Client: The target is the putative reactive intermediate deaminase TdcF from Enterobacterales.

Target sequence: MESCILFLIVGNEIQWCQLRQNATSELLDHNKSLLVISGQIGMRQDGFVPKEQSQQFSLALDNIRKNVEAQGLSVSDIIKMTFYWGGETLPAEERNLILTPWLQGHQPCMTMVTVKGLARPDLLIEIEAFAEGKIANSDNKYSARS

Starting antibody Fv: VH: QVQLQESGPGLVKPSETLSLTCTVSGFSVSDYILHWVRQAPGKGLEWLGVITPLGYTKYNTPFTSRLTISVDTSKNQFSLKLSSVTAADTAVYYCARQSGGAIAHWGQGTLVTVSS VL: EIVLTQSPDFQSVTPKEKVTITCRASQSVGKYFHWYQQKPDQSPKLLIKHATKSVSGIPSRFSGSGSGTDFTLTINSLEAEDAATYYCQQSNSLPKTFGQGTKLEIK

Computed backbone of the complex, before any changes:
């Protein structure tokens, strides 16, 4: 299995090894809505933030999924993801063990960077995303259907 | 308190399937990356495979055709099945939990002997 | 697959002495590298994570150094209870791999 592509540098030093393909660019469709998702942290609905970075990563991804689903979209509608790692990133194998099943073959554009810190010292990952899709019938505002 | 405990038959006949269960406490199997590792008598440690919270698995190359790792969230357990065993599969089998890229929490191990 | 080669395979040591165990990876693993202690009839115990990081509950006499391909575990003042087999392990790539082990015995 071919498993390593060196990704280009950003302001922080990044060592990057890609185990899967991702899109290099996406053209927007003027007939679709653009969904912008604020940075999601690894927090459960009860406000708990796990100490483990891998658990925060899984939760942040789950929170992204919930945001797209709340608008009638799915993970397959995501066009761009940006990952802000507080401190060091997870090892590539651990990132891929968590991310690959979550994507289910979808390949959005991606950027990963390390940052000196996030809004709180206990936050170890934050993920922002953009999705594109046709939202549920906006002309149906006068209907009481389900 | 994080704990892992292996259980299963200590003796398995050649060509049959070795089946082990790891029962965990102090955490949910759905929240952590989990491993199986074995150690033949007098030998070193051999990584067998991994399962993620979403059920994604990866197996060490020699075992890809014979090994199945699965999770049962309702029982807070994960399991190992190794088919078509031989004497070379005689080992102590450990279940373990990953933390920060390291295999930080280990079960006490269970010896499985493959003998006719 | 990343091969880890430890040195020495065996060492007989006197209490209070400094002990050094080395491990070489066949390719760079960065800092995704760990050390384990295994006493007879016990499961492995994590000693050092990420090459140099201490683990809660592990005596301070254990320290780790190195990055990339060359790693060292140091026991600064050996105690009788440190007689065990020591394993290095990399977590940079799957499959996860262990060194062959270094057995320490007390003279």
């Amino acid at each position: 299995m071919e498993s390593c592509i060196l990704f280009l540098i950003v302001g922080n030093e990044i060592q990057w090894c890609q185990l899967r393909q991702n899109a290099t660019s996406e053209l927007l469709d003027h007939n679709k809505s653009l969904l912008v998702i604020s940075g999601q942290i690894g927090m459960r609905q009860d406000g708990f933030v796990p100490k483990e970075q891998s658990q925060q990563f899984s939760l942040a991804l789950d929170n992204i999924r919930k945001n797209v689903e709340a608008q009638g979209l799915s993970v397959s509608d995501i066009i761009k993801m940006t990952f802000y790692w507080g401190g060091e990133t997870l090892p590539a194998e651990e990132r891929n063990l968590i991310l690959t099943p979550w994507l289910q073959g979808h390949q959005p554009c991606m950027t990963m960077v390390t940052v000196k810190g996030l809004a709180r010292p206990d936050l170890l990952i934050e993920i922002e995303a953009f999705a594109e899709g046709k939202i549920a019938n906006s002309d149906n505002k006068y209907s009481a259907r389900s | 308190q994080v704990q892992l405990q292996e259980s299963g038959p200590g003796l398995v006949k050649p060509s049959e399937t070795l089946s082990l269960t790891c029962t965990v406490s102090g955490f949910s199997v759905s929240d952590y990356i989990l491993h199986w590792v074995r150690q033949a008598p007098g030998k070193g440690l051999e990584w067998l495979g991994v399962i993620t919270p979403l059920g994604y698995t990866k197996y060490n190359t020699p075992f890809t055709s014979r090994l199945t790792i699965s999770v049962d969230t309702s029982k807070n357990q994960f399991s190992l099945k190794l088919s078509s065993v031989t004497a070379a599969d005689t080992a102590v089998y450990y279940c373990a939990r990953q933390s920060g890229g390291a295999i930080a929490h280990w079960g006490q191990g269970t010896l499985v002997t493959v003998s006719s | 697959e990343i091969v880890l080669t430890q040195s020495p395979d065996f060492q007989s040591v006197t209490p209070k002495e400094k002990v050094t165990i080395t491990c070489r990876a066949s390719q760079s693993v960065g800092k995704y590298f760990h050390w384990y202690q295994q006493k007879p009839d016990q499961s492995p115990k994590l000693l050092i994570k990420h090459a140099t990081k201490s683990v809660s509950g592990i005596p301070s006499r254990f320290s780790g150094s190195g990055s990339g391909t060359d790693f060292t575990l140091t026991i600064n003042s050996l105690e009788a209870e440190d007689a065990a087999t020591y394993y290095c392990q990399q977590s940079n790539s799957l499959p996860k791999t262990f060194g062959q082990g270094t057995k320490l015995e007390i003279k």

Consultant: All the structures and binding effects discussed here are computed predictions, not measurements.

Client: Numbering sequentially along each chain, the first candidate is heavy K58→L. How does it fare?

Consultant: Heavy K58, in CDR-H2, only grazes target L97. The mutation is predicted to impair binding. No reliable pose emerges, and the lysine's faint contact does not explain the loss. The starting design remains the running best.

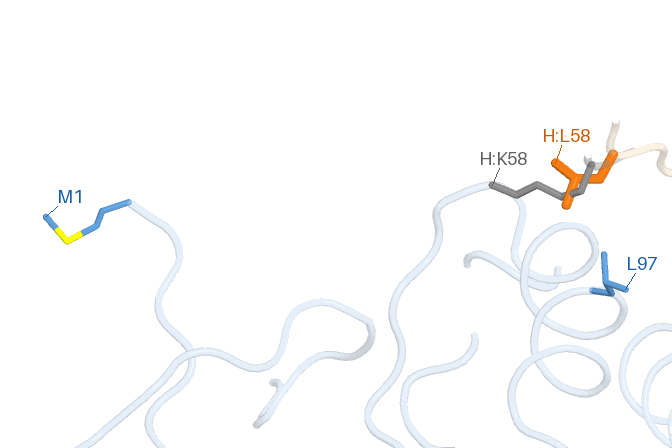
Heavy K58→L with target M1 and L97, showing the old side chain in gray, the new one in orange and target residues in blue. Each close-up shows one of several predicted models, with close polar atoms joined by dashes; only those that persist from model to model count as bonds in the text.

Client: What about heavy I33→R/L54→F?

Consultant: Heavy I33, in CDR-H1, rests against target E94, L97 and I98, while heavy L54, in CDR-H2, meets target P101. The pair is a large predicted loss and is dropped, with no dependable pose to inspect. Arginine's charge may suit this largely nonpolar helical patch poorly, but the bulkier phenylalanine could also be responsible.

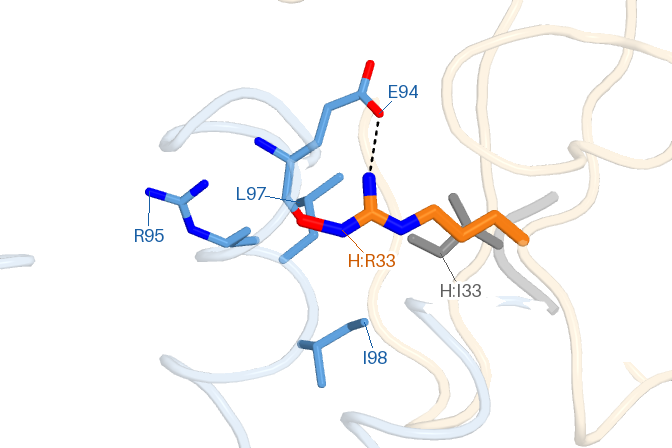
Heavy I33→R with target E94, R95, L97 and I98.

Client: And heavy Y32→V/light S91→G?

Consultant: Heavy Y32, in CDR-H1, lies against target Q55 and hydrogen-bonds to it. Light S91, in CDR-L3, brushes target P91 and E93. This candidate is predicted to bind better and becomes the running best.

The new residues make only faint contact, valine with target E52 and glycine with target P91 and E94, but the pose shifts. Heavy D31 now meets target Q55, and heavy R97 forms a salt bridge with target E52. Heavy I33 trades target E94 and I98 for S54, and heavy V50 leaves target L97. The benefit may come from this resettling, though neither mutation can be credited alone.

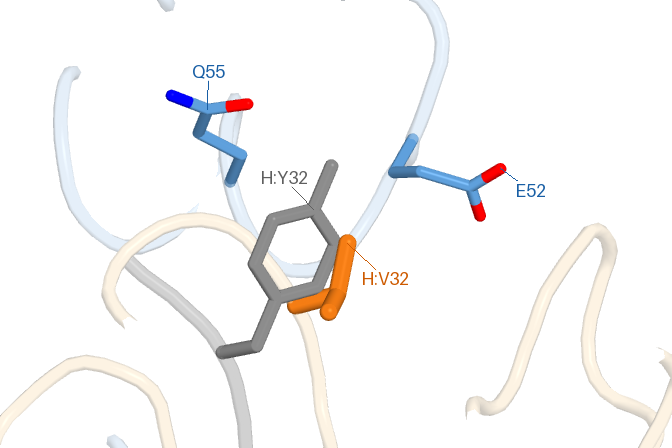
Heavy Y32→V with target E52 and Q55.

Client: What does heavy P53→F do on that background?

Consultant: Heavy P53, in CDR-H2, just reaches target S58. The mutation is strongly disfavored by the calculation, so proline stays. There is no trustworthy pose; perhaps the large nonpolar ring cannot be accommodated beside that polar serine.

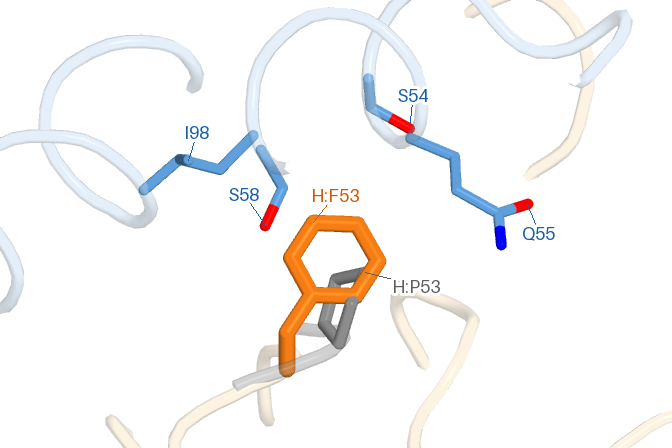
Heavy P53→F with target S54, Q55, S58 and I98.

Client: How does light G91→A compare?

Consultant: The glycine makes marginal contact with target P91 and E94. Alanine is inferior by the score and is not kept. It grazes target E93, and the pose moves: heavy I33 returns from target S54 to E94 and I98, while light Y32 loses its hydrogen bond to the target T89 backbone and its contact with target L90. An added methyl group seems enough here to reseat the antibody at the expense of contacts elsewhere.

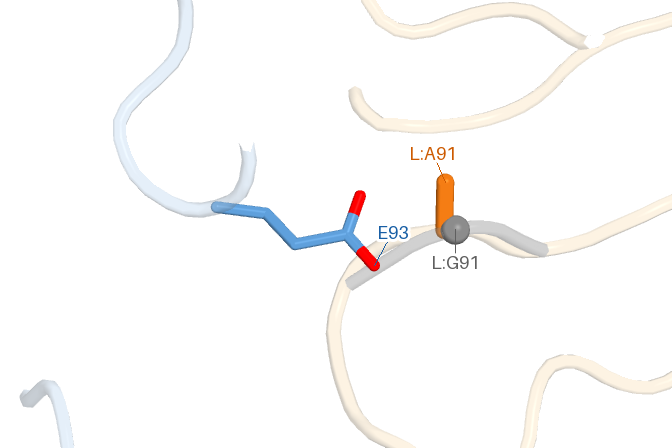
Light G91→A with target E93, the old binder superimposed on the new pose.

Client: What happens with heavy I33→F?

Consultant: In the running best, heavy I33 sits against target S54. Phenylalanine brings a predicted gain and is carried forward. Its ring reaches target S54, E94 and I98 together, and heavy V32 settles against target E52. The larger nonpolar side chain probably spans helical surfaces that isoleucine reaches only in separate poses.

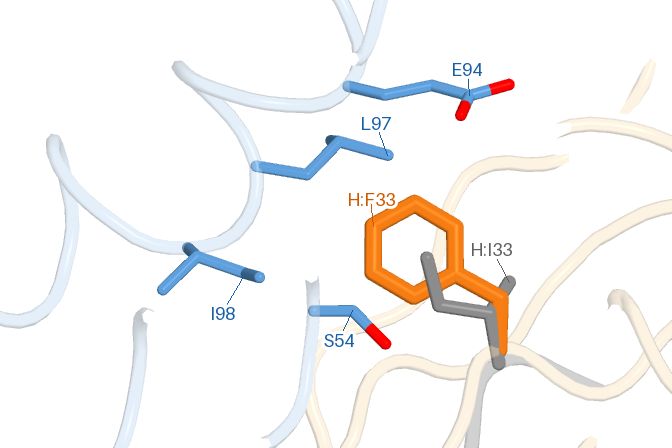
Heavy I33→F with target S54, E94, L97 and I98.

Client: And heavy G100→S?

Consultant: Heavy G100, in CDR-H3, hydrogen-bonds through its backbone to target E52. Predicted binding is essentially unchanged, so glycine stays. Serine makes the same bond, which needs no side chain, and that likely explains the tie.

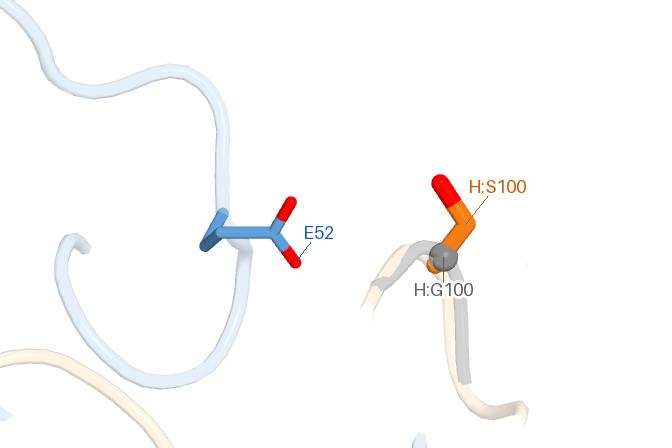
Heavy G100→S with target E52.

Client: How about heavy Y56→T/light G91→Q?

Consultant: Heavy Y56, in CDR-H2, leans on target P101, and light G91 skims target P91 and E94. The candidate is about level by the score, and the running best stands.

Threonine keeps the contact with target P101, glutamine touches and hydrogen-bonds to target E94, and heavy L54 gains target I98. Light position 91 can evidently hold a larger residue, so size alone does not explain alanine's result. Glutamine's bond may repay the cost of fitting it in, or the two mutations may offset each other.

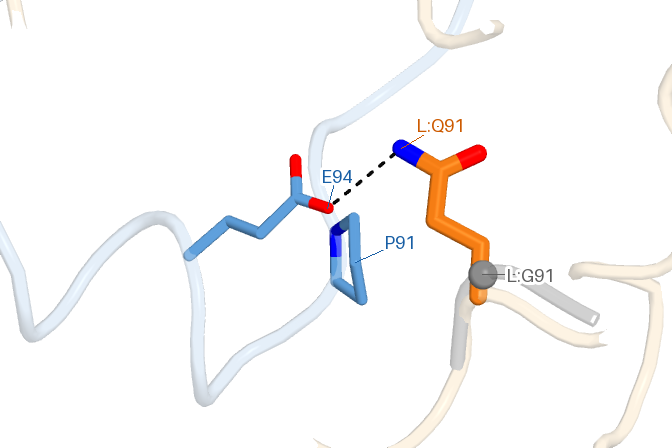
Light G91→Q with target P91 and E94.

Client: What comes of light G91→K/L94→A?

Consultant: Light G91 has only those faint contacts, whereas light L94, also in CDR-L3, lies against target E93 and L97 and makes a backbone hydrogen bond to E93. The pair is predicted to bind worse and is set aside.

Lysine forms a salt bridge with target E94, and alanine keeps the backbone bond but loses leucine's packing. Heavy K58 also parts from target L97, and light K53 loses a salt bridge with target E88. These losses may outweigh the new charge pair, although the mutations' effects cannot be separated.

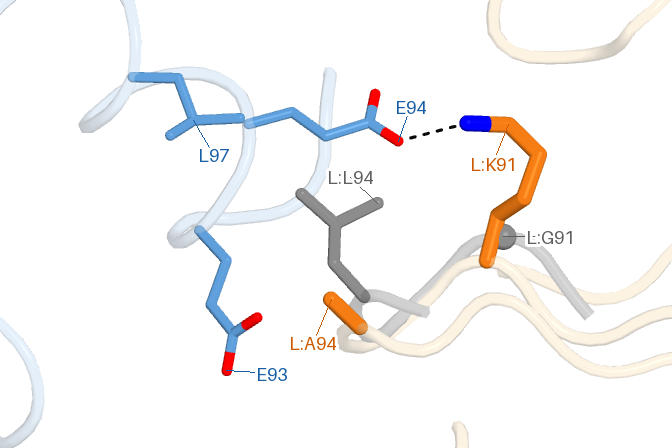
Light G91→K/L94→A with target E93, E94 and L97.

Client: What about heavy V32→Y/Y56→V?

Consultant: Heavy V32 contacts target E52, and heavy Y56 contacts target P101. The combination is favored by the calculation and becomes the running best.

Each position keeps its partner, so the restored tyrosine now lies against target E52 instead of Q55. Heavy D31 switches to a backbone hydrogen bond with target Q55, and light L94 loses target L97. Tyrosine may cover the glutamate better than valine does, but the contacts do not clearly explain the gain or assign it to either mutation.

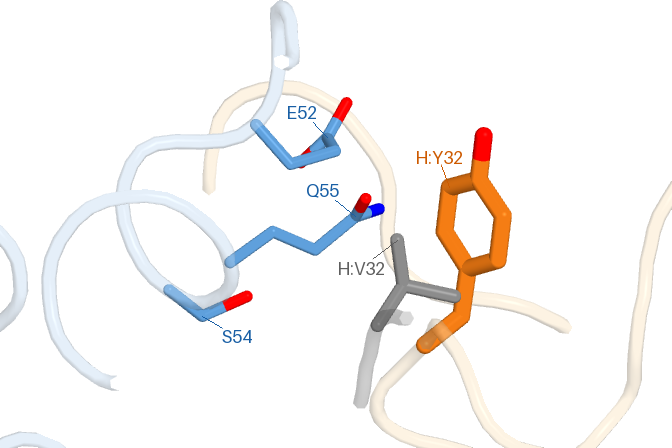
Heavy V32→Y with target E52, S54 and Q55.

Client: How does heavy P53→H fare?

Consultant: By now heavy P53 has no consistent contact with the target. Histidine is predicted to improve binding and joins the running best. It nestles against target S54, S58 and I98, hydrogen-bonding to the S54 backbone and to S58. Heavy L54 gains target I98, while heavy K58 loses target L97.

A compact polar ring plausibly fills this space while satisfying hydrogen-bonding groups, which phenylalanine's ring cannot do. The phenylalanine candidate has different neighbors, however, including heavy I33, so the comparison is imperfect.

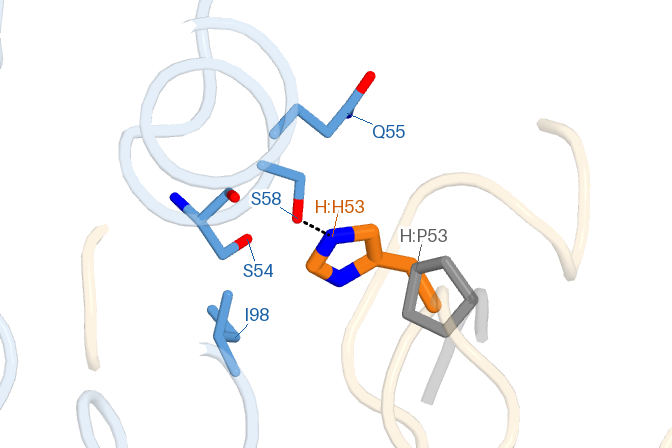
Heavy P53→H with target S54, Q55, S58 and I98.

Client: And heavy D31→N?

Consultant: Heavy D31, in CDR-H1, touches target Q55 and bonds to it through the backbone. The calculation shows no clear preference, and aspartate stays. Asparagine preserves both interactions, though heavy H53 loses its packing against target S58. The negative charge appears to matter little here.

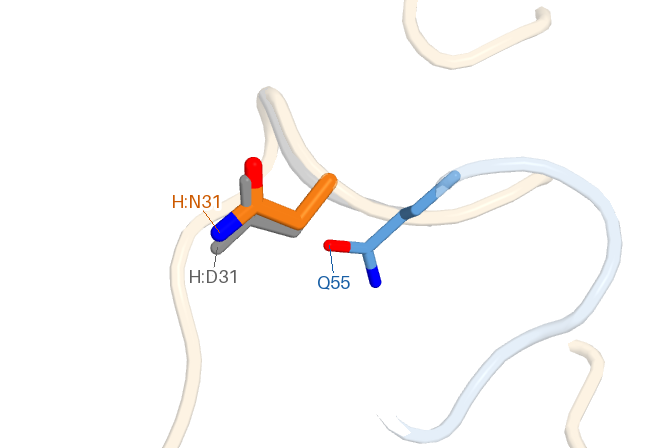
Heavy D31→N with target Q55.

Client: What is the result for heavy Y32→M/Q98→R?

Consultant: Heavy Y32 rests on target E52, and heavy Q98, in CDR-H3, hydrogen-bonds to target E94. The result is a predicted loss, so neither mutation is kept.

Methionine still meets target E52, arginine forms a salt bridge with target E94, and light K53 gains one with target E88. These contacts do not account for the loss. Possibly the aromatic ring is missed, or arginine is costly to fit and strip of water.

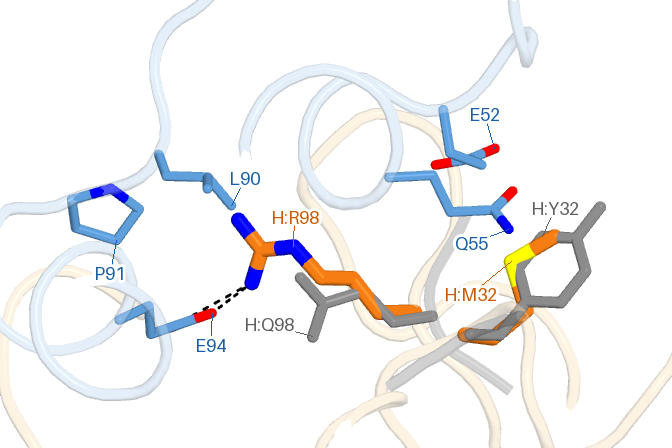
Heavy Y32→M/Q98→R with target E52, Q55, L90, P91 and E94.

Client: How does heavy D31→S/light Y32→I compare?

Consultant: Heavy D31 has its packing and backbone bond with target Q55. Light Y32, in CDR-L1, covers target L90 and P91 and hydrogen-bonds to the target T89 backbone. Predicted binding is about the same, leaving the running best in place.

Serine retains only the backbone bond, and isoleucine only the contact with target P91. Meanwhile heavy K58 regains target L97 and light K53 pairs with target E88, which may compensate.

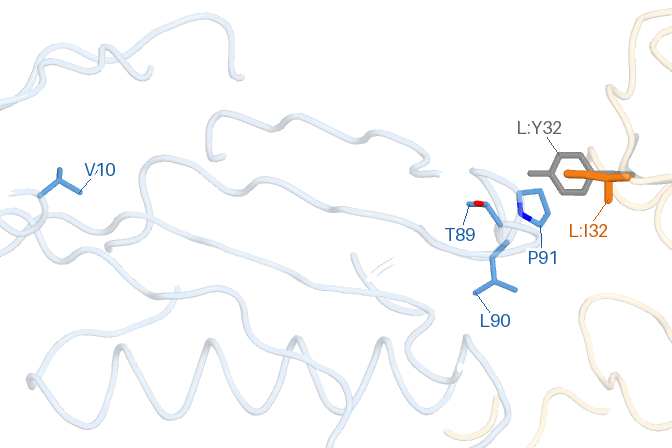
Light Y32→I with target V10, T89, L90 and P91.

Client: Which design is best overall?

Consultant: It is the one carrying heavy I33→F/P53→H/Y56→V and light S91→G, with heavy Y32 as in the start. It is predicted to bind far better than the starting design, and its interface is modelled with confidence.

Its sequence: VH: QVQLQESGPGLVKPSETLSLTCTVSGFSVSDYFLHWVRQAPGKGLEWLGVITHLGVTKYNTPFTSRLTISVDTSKNQFSLKLSSVTAADTAVYYCARQSGGAIAHWGQGTLVTVSS VL: EIVLTQSPDFQSVTPKEKVTITCRASQSVGKYFHWYQQKPDQSPKLLIKHATKSVSGIPSRFSGSGSGTDFTLTINSLEAEDAATYYCQQGNSLPKTFGQGTKLEIK

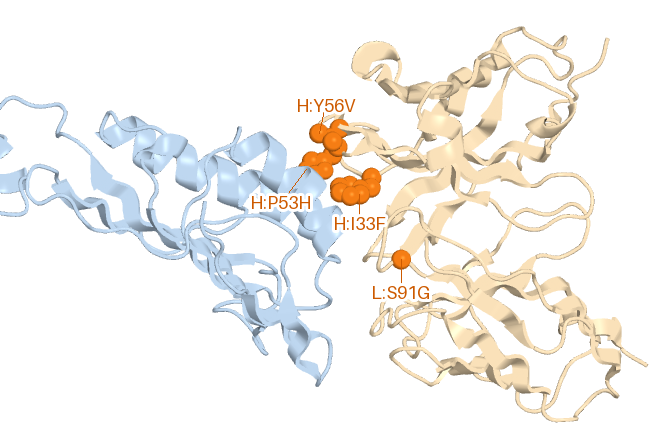
The whole final complex, with the target in pale blue, the binder in pale orange and side chains that differ from the start as orange spheres.

Client: So what does this target want from a binder?

Consultant: The predictions most clearly favor two rings against the target's helices: a nonpolar aromatic at heavy 33, spanning target S54, E94 and I98, and a hydrogen-bonding histidine at heavy 53, beside target S54 and S58. Heavy T52 and L54 add packing against target L97 and I98.

The target's glutamates take varied partners. Target E94 pairs with neutral heavy Q98 and positive light K96, target E52 with heavy Y32 and the heavy G100 backbone, and target E93 with light L94. Light Y32 and H50 cover the target loop from E88 to P91. Heavy 31 and 100 tolerate the small polar replacements tried, probably because their hydrogen bonds use the backbone. Heavy V56 is favored only as part of a pair, while at light 91 glycine is preferred to alanine.

The predictions argue against leucine at heavy 58 and phenylalanine at heavy 53 in the backgrounds tried. They also counsel caution about adding positive charge just because the site is acidic: every candidate introducing arginine or lysine is disfavored, even when a salt bridge forms, though each carries a second mutation.